Mutating a minibinder against the epimerase family protein YfcH

The target was the epimerase family protein YfcH from Cytophagales.

Target sequence: MKILITGGTGFIGQELQKQLKESGQEVVILSRRGGDFLWNPAKGEMDRRALEGVDAIIHLAGAGIAEQRWTNARKEELTRSRVQSSQTLYHALKQYPHQVHTLVSASGIGYYGADTGEKLCEESTEPGQDFIASCTQAWEGSLKGIEDLGIRVVKFRIGLVMGNGGGIFPVLQKPIRWFVGANIGTGKQWQSWIHLKDLIGMFQWALQEKSMHGVYNAVAPEPLRQSELNKLLAHAMRRPLFLPAVPAFALRLALGEMAVLVTGGNLVSSNRIQKEAGFSFRFVRFSEALKDLIP

Starting binder: MTEEEKKVEKLEKFIKKLAKMVLEMLAEFLDDDDDDDDDDDDDDGKKGGSSSGSTLALAIFIIMAITALAALYAQLARLRRRRRRR

This is the structural model for those sequences.
Amino acid sequence: MKILITGGTGFIGQELQKQLKESGQEVVILSRRGGDFLWNPAKGEMDRRALEGVDAIIHLAGAGIAEQRWTNARKEELTRSRVQSSQTLYHALKQYPHQVHTLVSASGIGYYGADTGEKLCEESTEPGQDFIASCTQAWEGSLKGIEDLGIRVVKFRIGLVMGNGGGIFPVLQKPIRWFVGANIGTGKQWQSWIHLKDLIGMFQWALQEKSMHGVYNAVAPEPLRQSELNKLLAHAMRRPLFLPAVPAFALRLALGEMAVLVTGGNLVSSNRIQKEAGFSFRFVRFSEALKDLIP
Amino acid sequence: MTEEEKKVEKLEKFIKKLAKMVLEMLAEFLDDDDDDDDDDDDDDGKKGGSSSGSTLALAIFIIMAITALAALYAQLARLRRRRRRR
């Protein structure tokens, strides 16, 4: 199978292209720079040779949600970059001959909003009303045109990805490594995490399992509260947790609206991917994931 | 040196090291919103973000470290008062 990856130079994309190549697949990287082919989603431009012989697209491209402060301009950019990348793919697929039959796209549990408290979020749960929810809705909605072309689209609402070399896991480790770890707020906010290897496995599963379509939560079966996750991580790192919790207002003062990314939480179900799609997780419990991530 | 003096010296060194790191990260945090090239990074792998960070990562660490510095400095001050009483 020949697979085109957008966002293939990123944290998830690097591991995904590695695993796909090791499984005997041909992988083509479409990126703004440094890929096999180039594109410019802001201008709606892509090298159409990127689609030659491609059977499936893995769509990961989007600006980093937590890299900069959420000014109004930055929020618009976060939404626009996601929509424009999807639209650029759509126009190429509509305009040029191709054999793409499957597209597997990243999304996020931010669809439900930054903080859903104790509510169990299933794929049918209504979207949230905050910025992160509206951004994620626009992202998912931008793929409608590709579906209308008769291409099977699978969307993964991804939780907190735990892996080395990028994402949130090193961010959680750094304060603990420096003996300054602490819980955030009450520590009761739900953390719906997923091991990077299981996320990669879900993308691979979606490429093969033709009955999959629409939306699936991509989270491990056993979510934790922030305080329990922090405790397990500190224990695995052999570091103490003795400092008082970081007050939520301190994070709001420093980060404004973006503070909700860590002061909020989501309790998210993986029942659909397990029961309807038949996916088997390697890492159900965070303690087991930590044995792999911190040997 | 006594065991107590060794503990005070270690604590002082750690406080100084952590404070220096906080100041360096605070400077980065205050400067991180001026880059004009946001549209060329599809992931967390861009040069500035991959090592110390995104705005979120910097803020979390800085706040936790400042809280720790305040607590450690109070502990140091208490230990120094106990030495004077002896």
């Amino acid at each position: 199978m020949k697979i085109l990856i957008t966002g293939g130079t990123g944290f998830i994309g690097q591991e995904l292209q590695k695993q796909l190549k090791e499984s005997g697949q041909e992988v083509v990287i479409l990126s703004r720079r440094g890929g096999d082919f180039l594109w410019n989603p802001a201008k709606g431009e892509m090298d159409r040779r990127a689609l030659e012989g491609v059977d499936a697209i893995i769509h990961l491209a989007g600006a980093g949600i937590a890299e900069q402060r959420w000014t109004n301009a930055r929020k618009e950019e976060l939404t626009r970059s996601r929509v424009q990348s999807s639209q650029t793919l759509y126009h190429a697929l509509k305009q040029y001959p191709h054999q793409v039959h499957t597209l597997v796209s990243a999304s996020g549990i931010g669809y439900y909003g930054a903080d859903t408290g104790e509510k169990l979020c299933e794929e049918s749960t209504e979207p949230g009303q905050d910025f992160i929810a509206s951004c994620t809705q626009a992202w998912e909605g931008s793929l409608k045109g590709i579906e209308d072309l008769g291409i099977r689209v699978v969307k993964f609402r991804i939780g907190l990805v735990m892996g080395n070399g990028g994402g949130i896991f090193p961010v959680l480790q750094k304060p603990i490594r420096w003996f300054v770890g602490a819980n955030i707020g009450t520590g009761k906010q739900w953390q719906s995490w997923i091991h990077l290897k299981d996320l990669i496995g879900m993308f691979q599963w979606a490429l093969q399992e033709k009955s999959m379509h629409g939306v699936y939560n991509a989270v491990a079966p056993e979510p934790l509260r922030q305080s329990e996750l922090n405790k397990l991580l500190a224990h695995a790192m052999r570091r103490p947790l003795f400092l008082p919790a970081v007050p939520a207002f301190a994070l709001r003062l420093a980060l404004g609206e973006m503070a909700v990314l860590v002061t909020g939480g989501n309790l998210v179900s993986s029942n659909r991917i397990q029961k309807e799609a038949g996916f088997s997780f390697r890492f159900v419990r965070f303690s087991e994931a930590l044995k792999d991530l911190i040997p | 040196m006594t065991e107590e003096e060794k503990k005070v010296e270690k604590l002082e060194k750690f406080i100084k090291k952590l404070a220096k790191m906080v100041l360096e990260m605070l400077a980065e945090f205050l400067d991180d919103d001026d880059d004009d090239d946001d549209d060329d990074d599809d992931d967390d792998g861009k040069k500035g973000g991959s090592s110390s960070g995104s705005t979120l990562a910097l803020a979390i660490f800085i706040i936790m470290a400042i809280t720790a510095l305040a607590a450690l400095y109070a502990q140091l001050a208490r230990l120094r008062r106990r030495r004077r009483r002896r």

All structures and binding outcomes here were computed predictions, not assay results.

Within the binder, D41I and K47W together increased predicted affinity and gave the new working design. In the binder's loop, K47 had lacked a steady partner, whereas W47 lay against target I168 and V262. Position 41 made only glancing contacts either way. Burying the tryptophan plausibly helped, although the pose also shifted and neither mutation was tested alone.

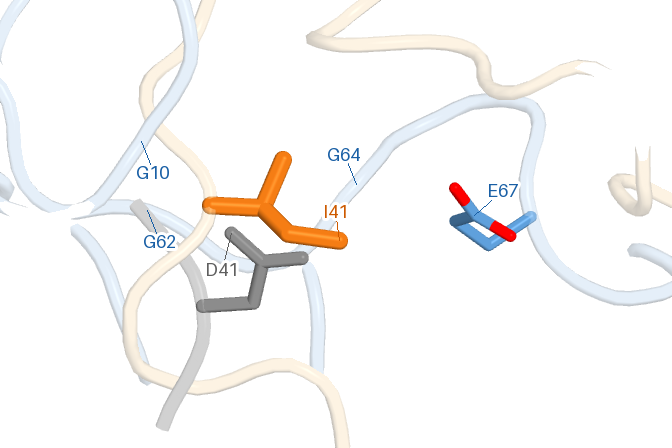
D41I near target G10, G62, G64 and E67, with the old binder laid onto the new pose, the old side chain gray, the new one orange and target residues blue. The close-ups each come from a single predicted structure, whose polar contacts are dashed; only those that persist from model to model count as bonds in the text.

When we introduced D40A, D42L and S54Y, we saw much looser predicted binding and discarded them. Binder D42 had hydrogen-bonded to the backbone of target F11, I12 and G13, which a leucine side chain cannot do. Position 40 lost its backbone bond to target G10, Y54 only grazed target A66 and E67, and the pose moved. Losing those polar anchors probably hurt.

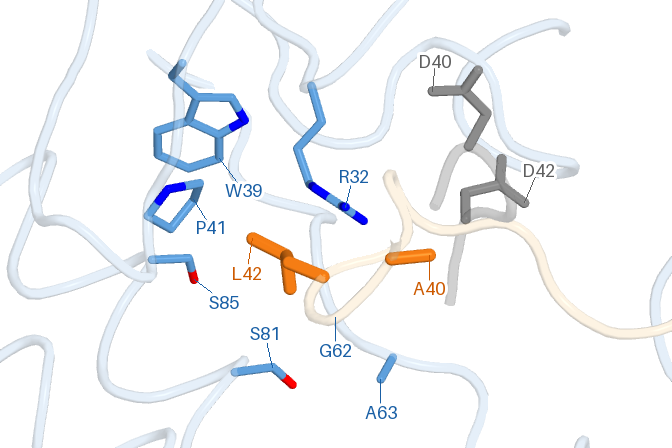
D42L and D40A near target R32, W39, G62 and A63, with the old binder laid onto the new pose.

The next changes were K46I, S52A and M64H. Predicted binding improved, and all three were carried forward. In the binder's second helix, H64 kept methionine's contacts with target P175, V180, G181, A182, I184 and V246 and added a hydrogen bond to the A182 backbone. That bond may have helped, since I46 gave up lysine's hydrogen bonds and position 52 had no steady contact, but binder I60 also gained contacts with target V171 and V262.

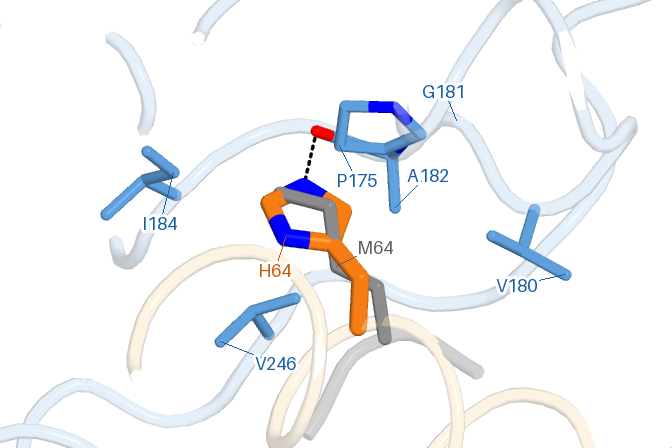
M64H among target P175, V180, A182, I184 and V246.

Predicted affinity after D33S, W47Y and I63Y stood far below that of the working design, and the mutations were dropped. The complex could not be modelled reliably, leaving no new contacts to inspect. Binder D33 had lacked a steady partner, W47 had touched target L160, and I63 had sat against target V246, A250, L251 and A254. Tyrosine may have been too bulky for that last patch.

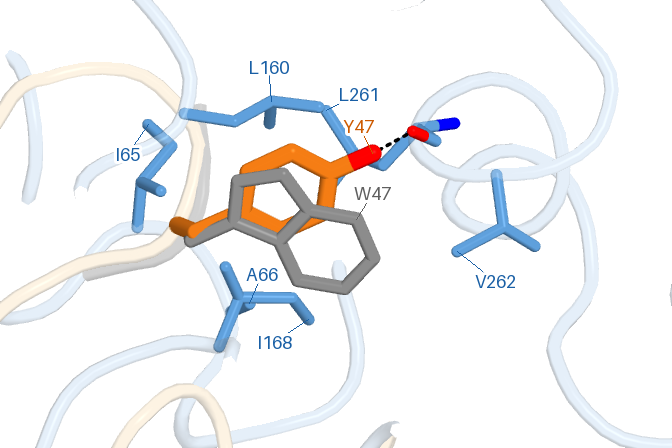
W47Y near target I65, A66, L160, I168 and V262.

According to the prediction, the D40Q, I63D, H64W variant bound far worse than the working design, so it was set aside. Its placement was also uncertain. Binder D40 had only brushed the target, but D63 introduced a charge where a nonpolar patch had been covered, and W64 enlarged an already well-surrounded residue. Either could have disrupted the helix's fit.

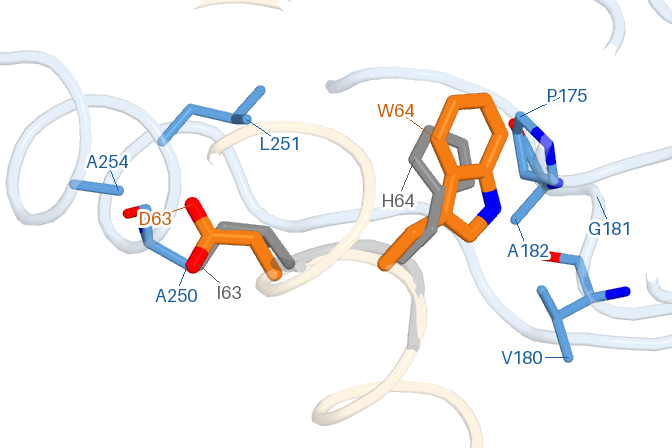
H64W and I63D near target P175, V180, A182, L251 and A254.

Combining D40S, D43E and A68I sharply decreased predicted affinity, and none was kept. Binder D43 had formed a salt bridge with target R82, but the longer E43 lost it and approached the like charge of target E67, a plausible penalty. S40 made little contact, while I68 kept alanine's contact with target V180 and added F242.

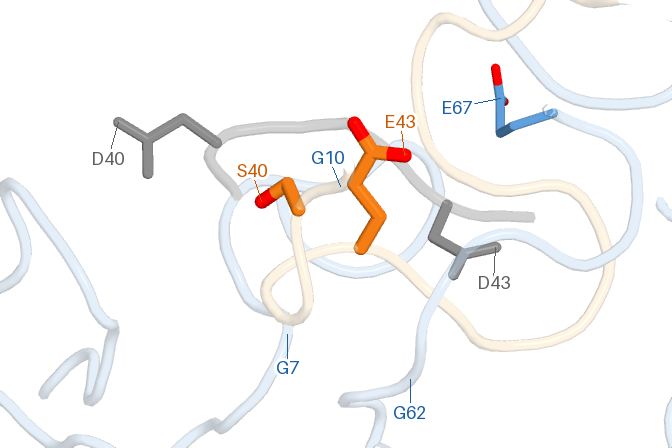
D43E and D40S near target G7, G10, G62 and E67, with the old binder laid onto the new pose.

With I41D, S51G and T55I, we saw roughly steady predicted binding, and the working design stayed as it was. At the start of the binder's second helix, I55 lost threonine's side-chain hydrogen bond to target E67 but kept the backbone-to-backbone one, suggesting the hydroxyl was dispensable. D41 gave up contacts with target G62 and A63, and position 51 remained peripheral.

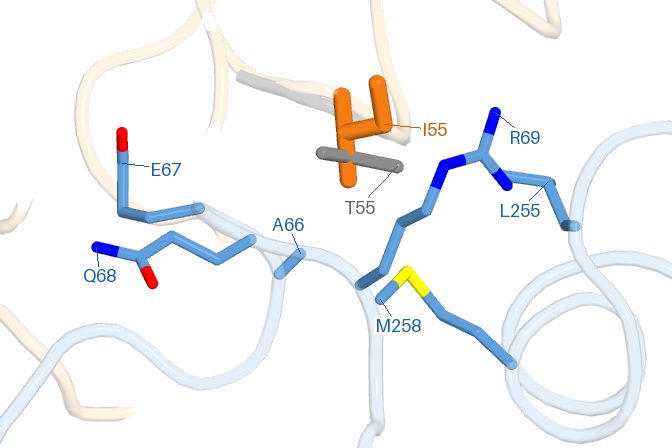
T55I beside target E67, Q68, R69 and M258.

Another design carried A57Y, H64I and A68I. The outcome was a steep decline in predicted binding, with no trustworthy placement, and it was rejected. Binder A57 and A68 had rested on target V171 and V180, where larger residues may not have fitted. Isoleucine also could not supply H64's side-chain bond to target A182.

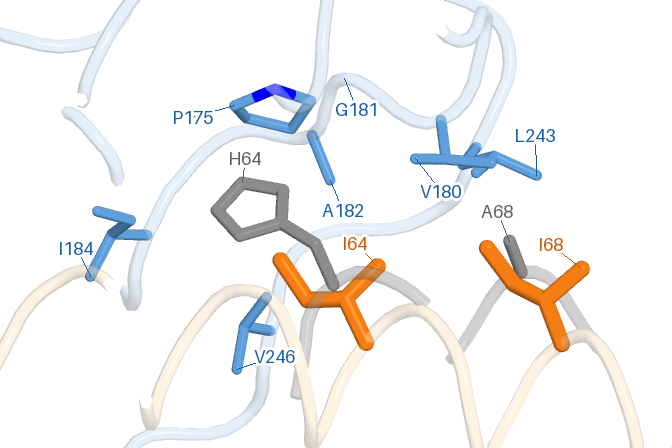
H64I and A68I near target P175, V180, A182 and L243.

Predicted affinity after D40N and A68V fell far below the working design's, so both were abandoned. Binder position 40 stayed marginal, V68 added target L243 to its V180 contact, and binder A71 lost target P244. These small changes did not explain so large a drop. Every design replacing D40 or enlarging A68 had fared badly, but always with other mutations present.

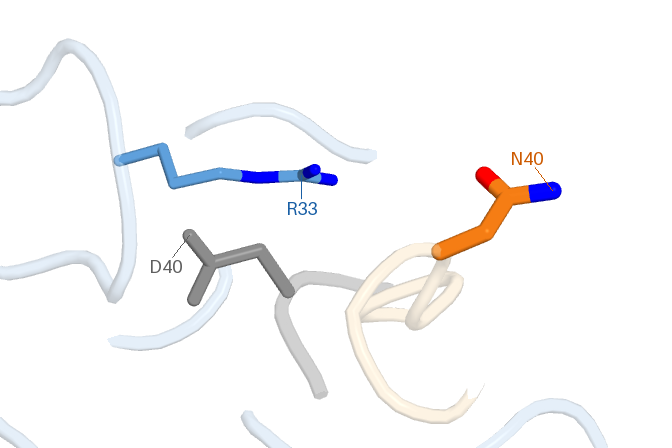
D40N near target R33, with the old binder laid onto the new pose.

The D33E, I41L, T55I variant was predicted to bind no differently from the working design and was not adopted. Binder L41 reached target R32, P41 and S81 and formed a backbone bond with G62. I55 again held its backbone bond to target E67, and E33 just grazed target R69. The extra contacts brought no evident benefit.

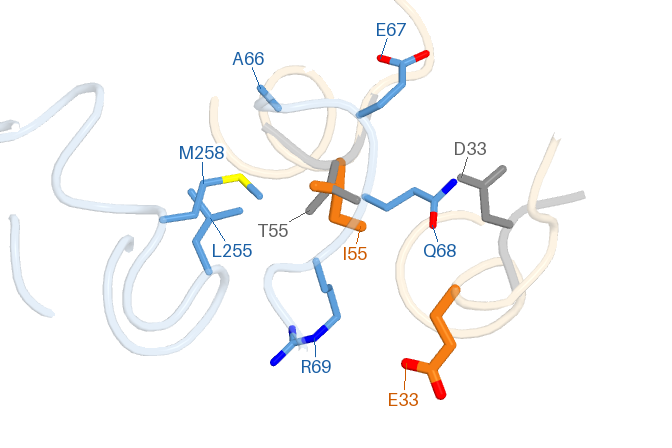
T55I and D33E, with target E67, Q68, R69 and L255.

Together, D43G, T55I and A57G left predicted affinity essentially unchanged and were not retained. Binder G43 lost the salt bridge to target R82, G57 loosened its contact with target V171, and I55 kept its backbone bond. The bridge therefore seemed dispensable, so its loss alone was unlikely to explain the earlier D43E design's decline.

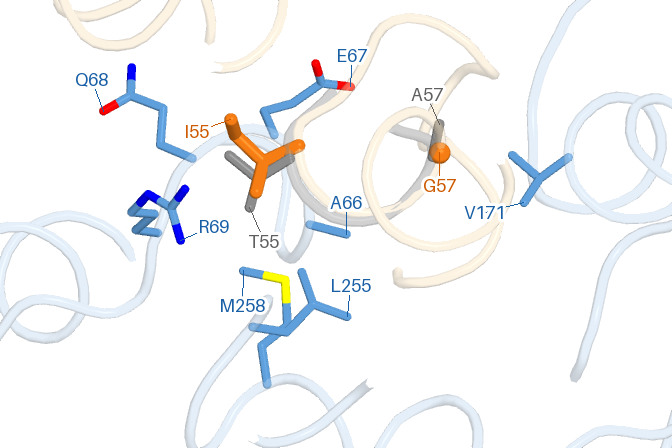
T55I and A57G near target E67, Q68, R69 and V171.

When we introduced G45P, G53N and A57G, we saw tighter predicted binding, and this became the working design. Binder G45 had hardly engaged the target. P45 nestled against target G62 and W139, with backbone hydrogen bonds to I65 and R82, while binder D42 gained backbone bonds to target T9 and G10. N53 had no steady partner and G57 only brushed target V171. Proline may have organized the loop, though it was not tested alone.

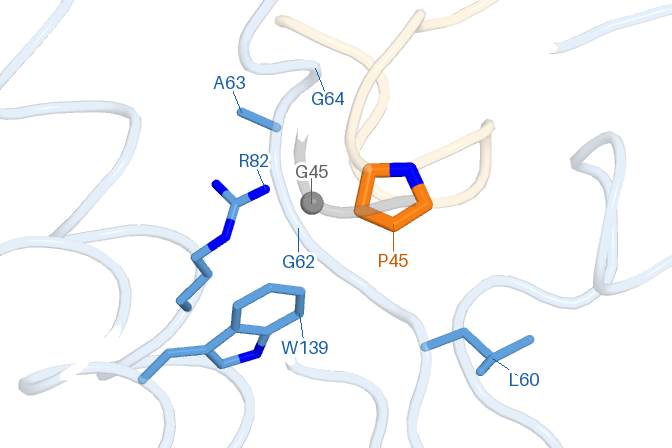
G45P near target G62, R82 and W139, with the old binder laid onto the new pose.

The binder next received F29W, A59S and I63A. Predicted binding declined, and the mutations were discarded. In the first helix, F29 had lain against target R69 and A254, but W29 only skimmed A254. S59 placed a hydroxyl beside nonpolar target A254 and L255, and A63 retained only L251 from isoleucine's patch. Poorer hydrophobic coverage was a likely cause.

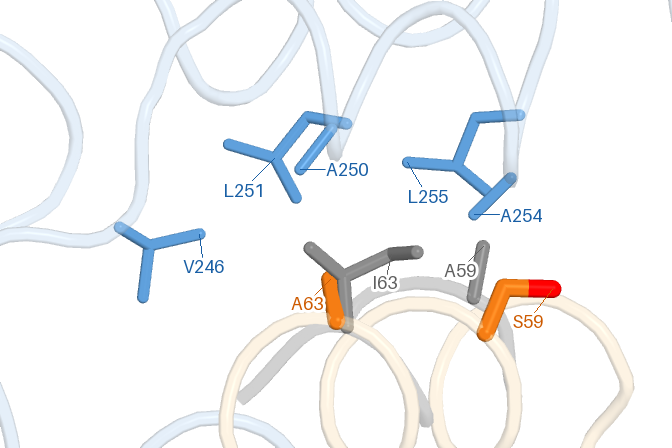
I63A and A59S near target V246, A250, L251, A254 and L255.

Predicted affinity after L18E, I46L and F61M stood far below that of the working design, which was left unchanged. Binder L18 had covered target V180, whereas charged E18 made only faint contact with that nonpolar surface. L46 kept a backbone bond to target I65 but lost the one to A66. M61 preserved phenylalanine's partners, so the first two mutations were the more obvious suspects.

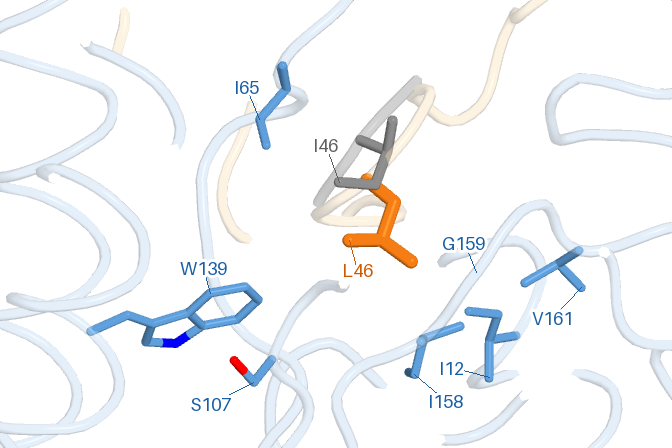
I46L near target I65, W139 and I158.

According to the prediction, the L56F, A59K variant bound worse than the working design, and it was not kept. Binder F56 touched more of the target, adding L255 and M258, but lost leucine's backbone bond to A66. K59 hydrogen-bonded to the target A254 backbone, while binder F29 lost that residue and I46 and W47 also shed contacts. The larger side chains may have displaced their neighbors.

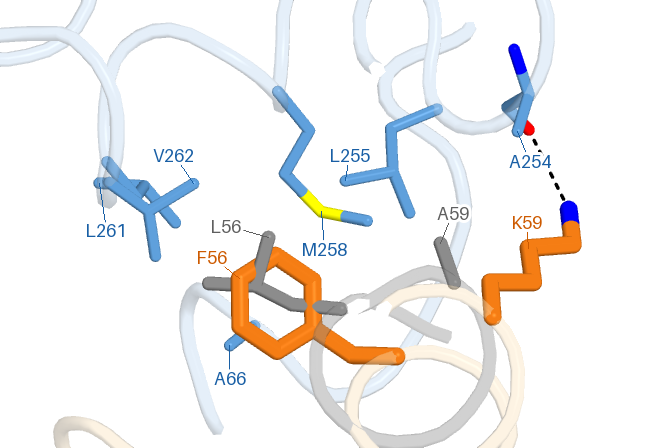
L56F and A59K near target A66, A254, L255, M258 and V262.

The best design overall carried D41I, G45P, K46I, K47W, S52A, G53N, A57G and M64H. It was predicted to bind far better than the starting binder, with a confidently modelled interface.

Final binder: MTEEEKKVEKLEKFIKKLAKMVLEMLAEFLDDDDDDDDDDIDDDPIWGGSSANSTLGLAIFIIHAITALAALYAQLARLRRRRRRR

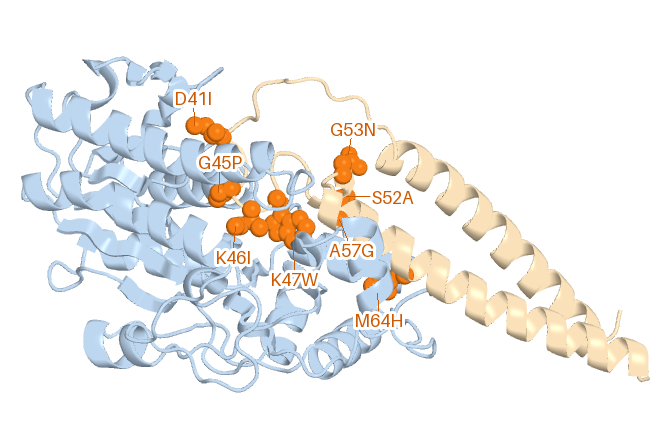
The whole final complex, with the target pale blue, the binder pale orange and side chains that differ from the start as orange spheres.

For this target, the predictions favored a hydrophobic helical face paired with a loop anchored by backbone hydrogen bonds. On the binder's helices, that meant nonpolar L18 and F61 against the target's P175 to V180 stretch, F29 by target A254, and medium aliphatic L56, I60 and I63 against the patch including target V246, L251 and V262. Small alanines suited binder positions 59 and 68, and H64 combined packing with a hydrogen bond to target A182.

In the binder's loop, the favored residues were D40 and D42, the latter by target T9 and G10, then P45 and I46 along target I65, and aromatic W47 by target I168 and V171. Binder positions 41 and 55 appeared tolerant. The predictions argued against charges on the nonpolar face, replacing D40 or D42, shrinking I63, and adding bulk along the second helix. Because mutations always came in groups, each of these preferences remained an inference.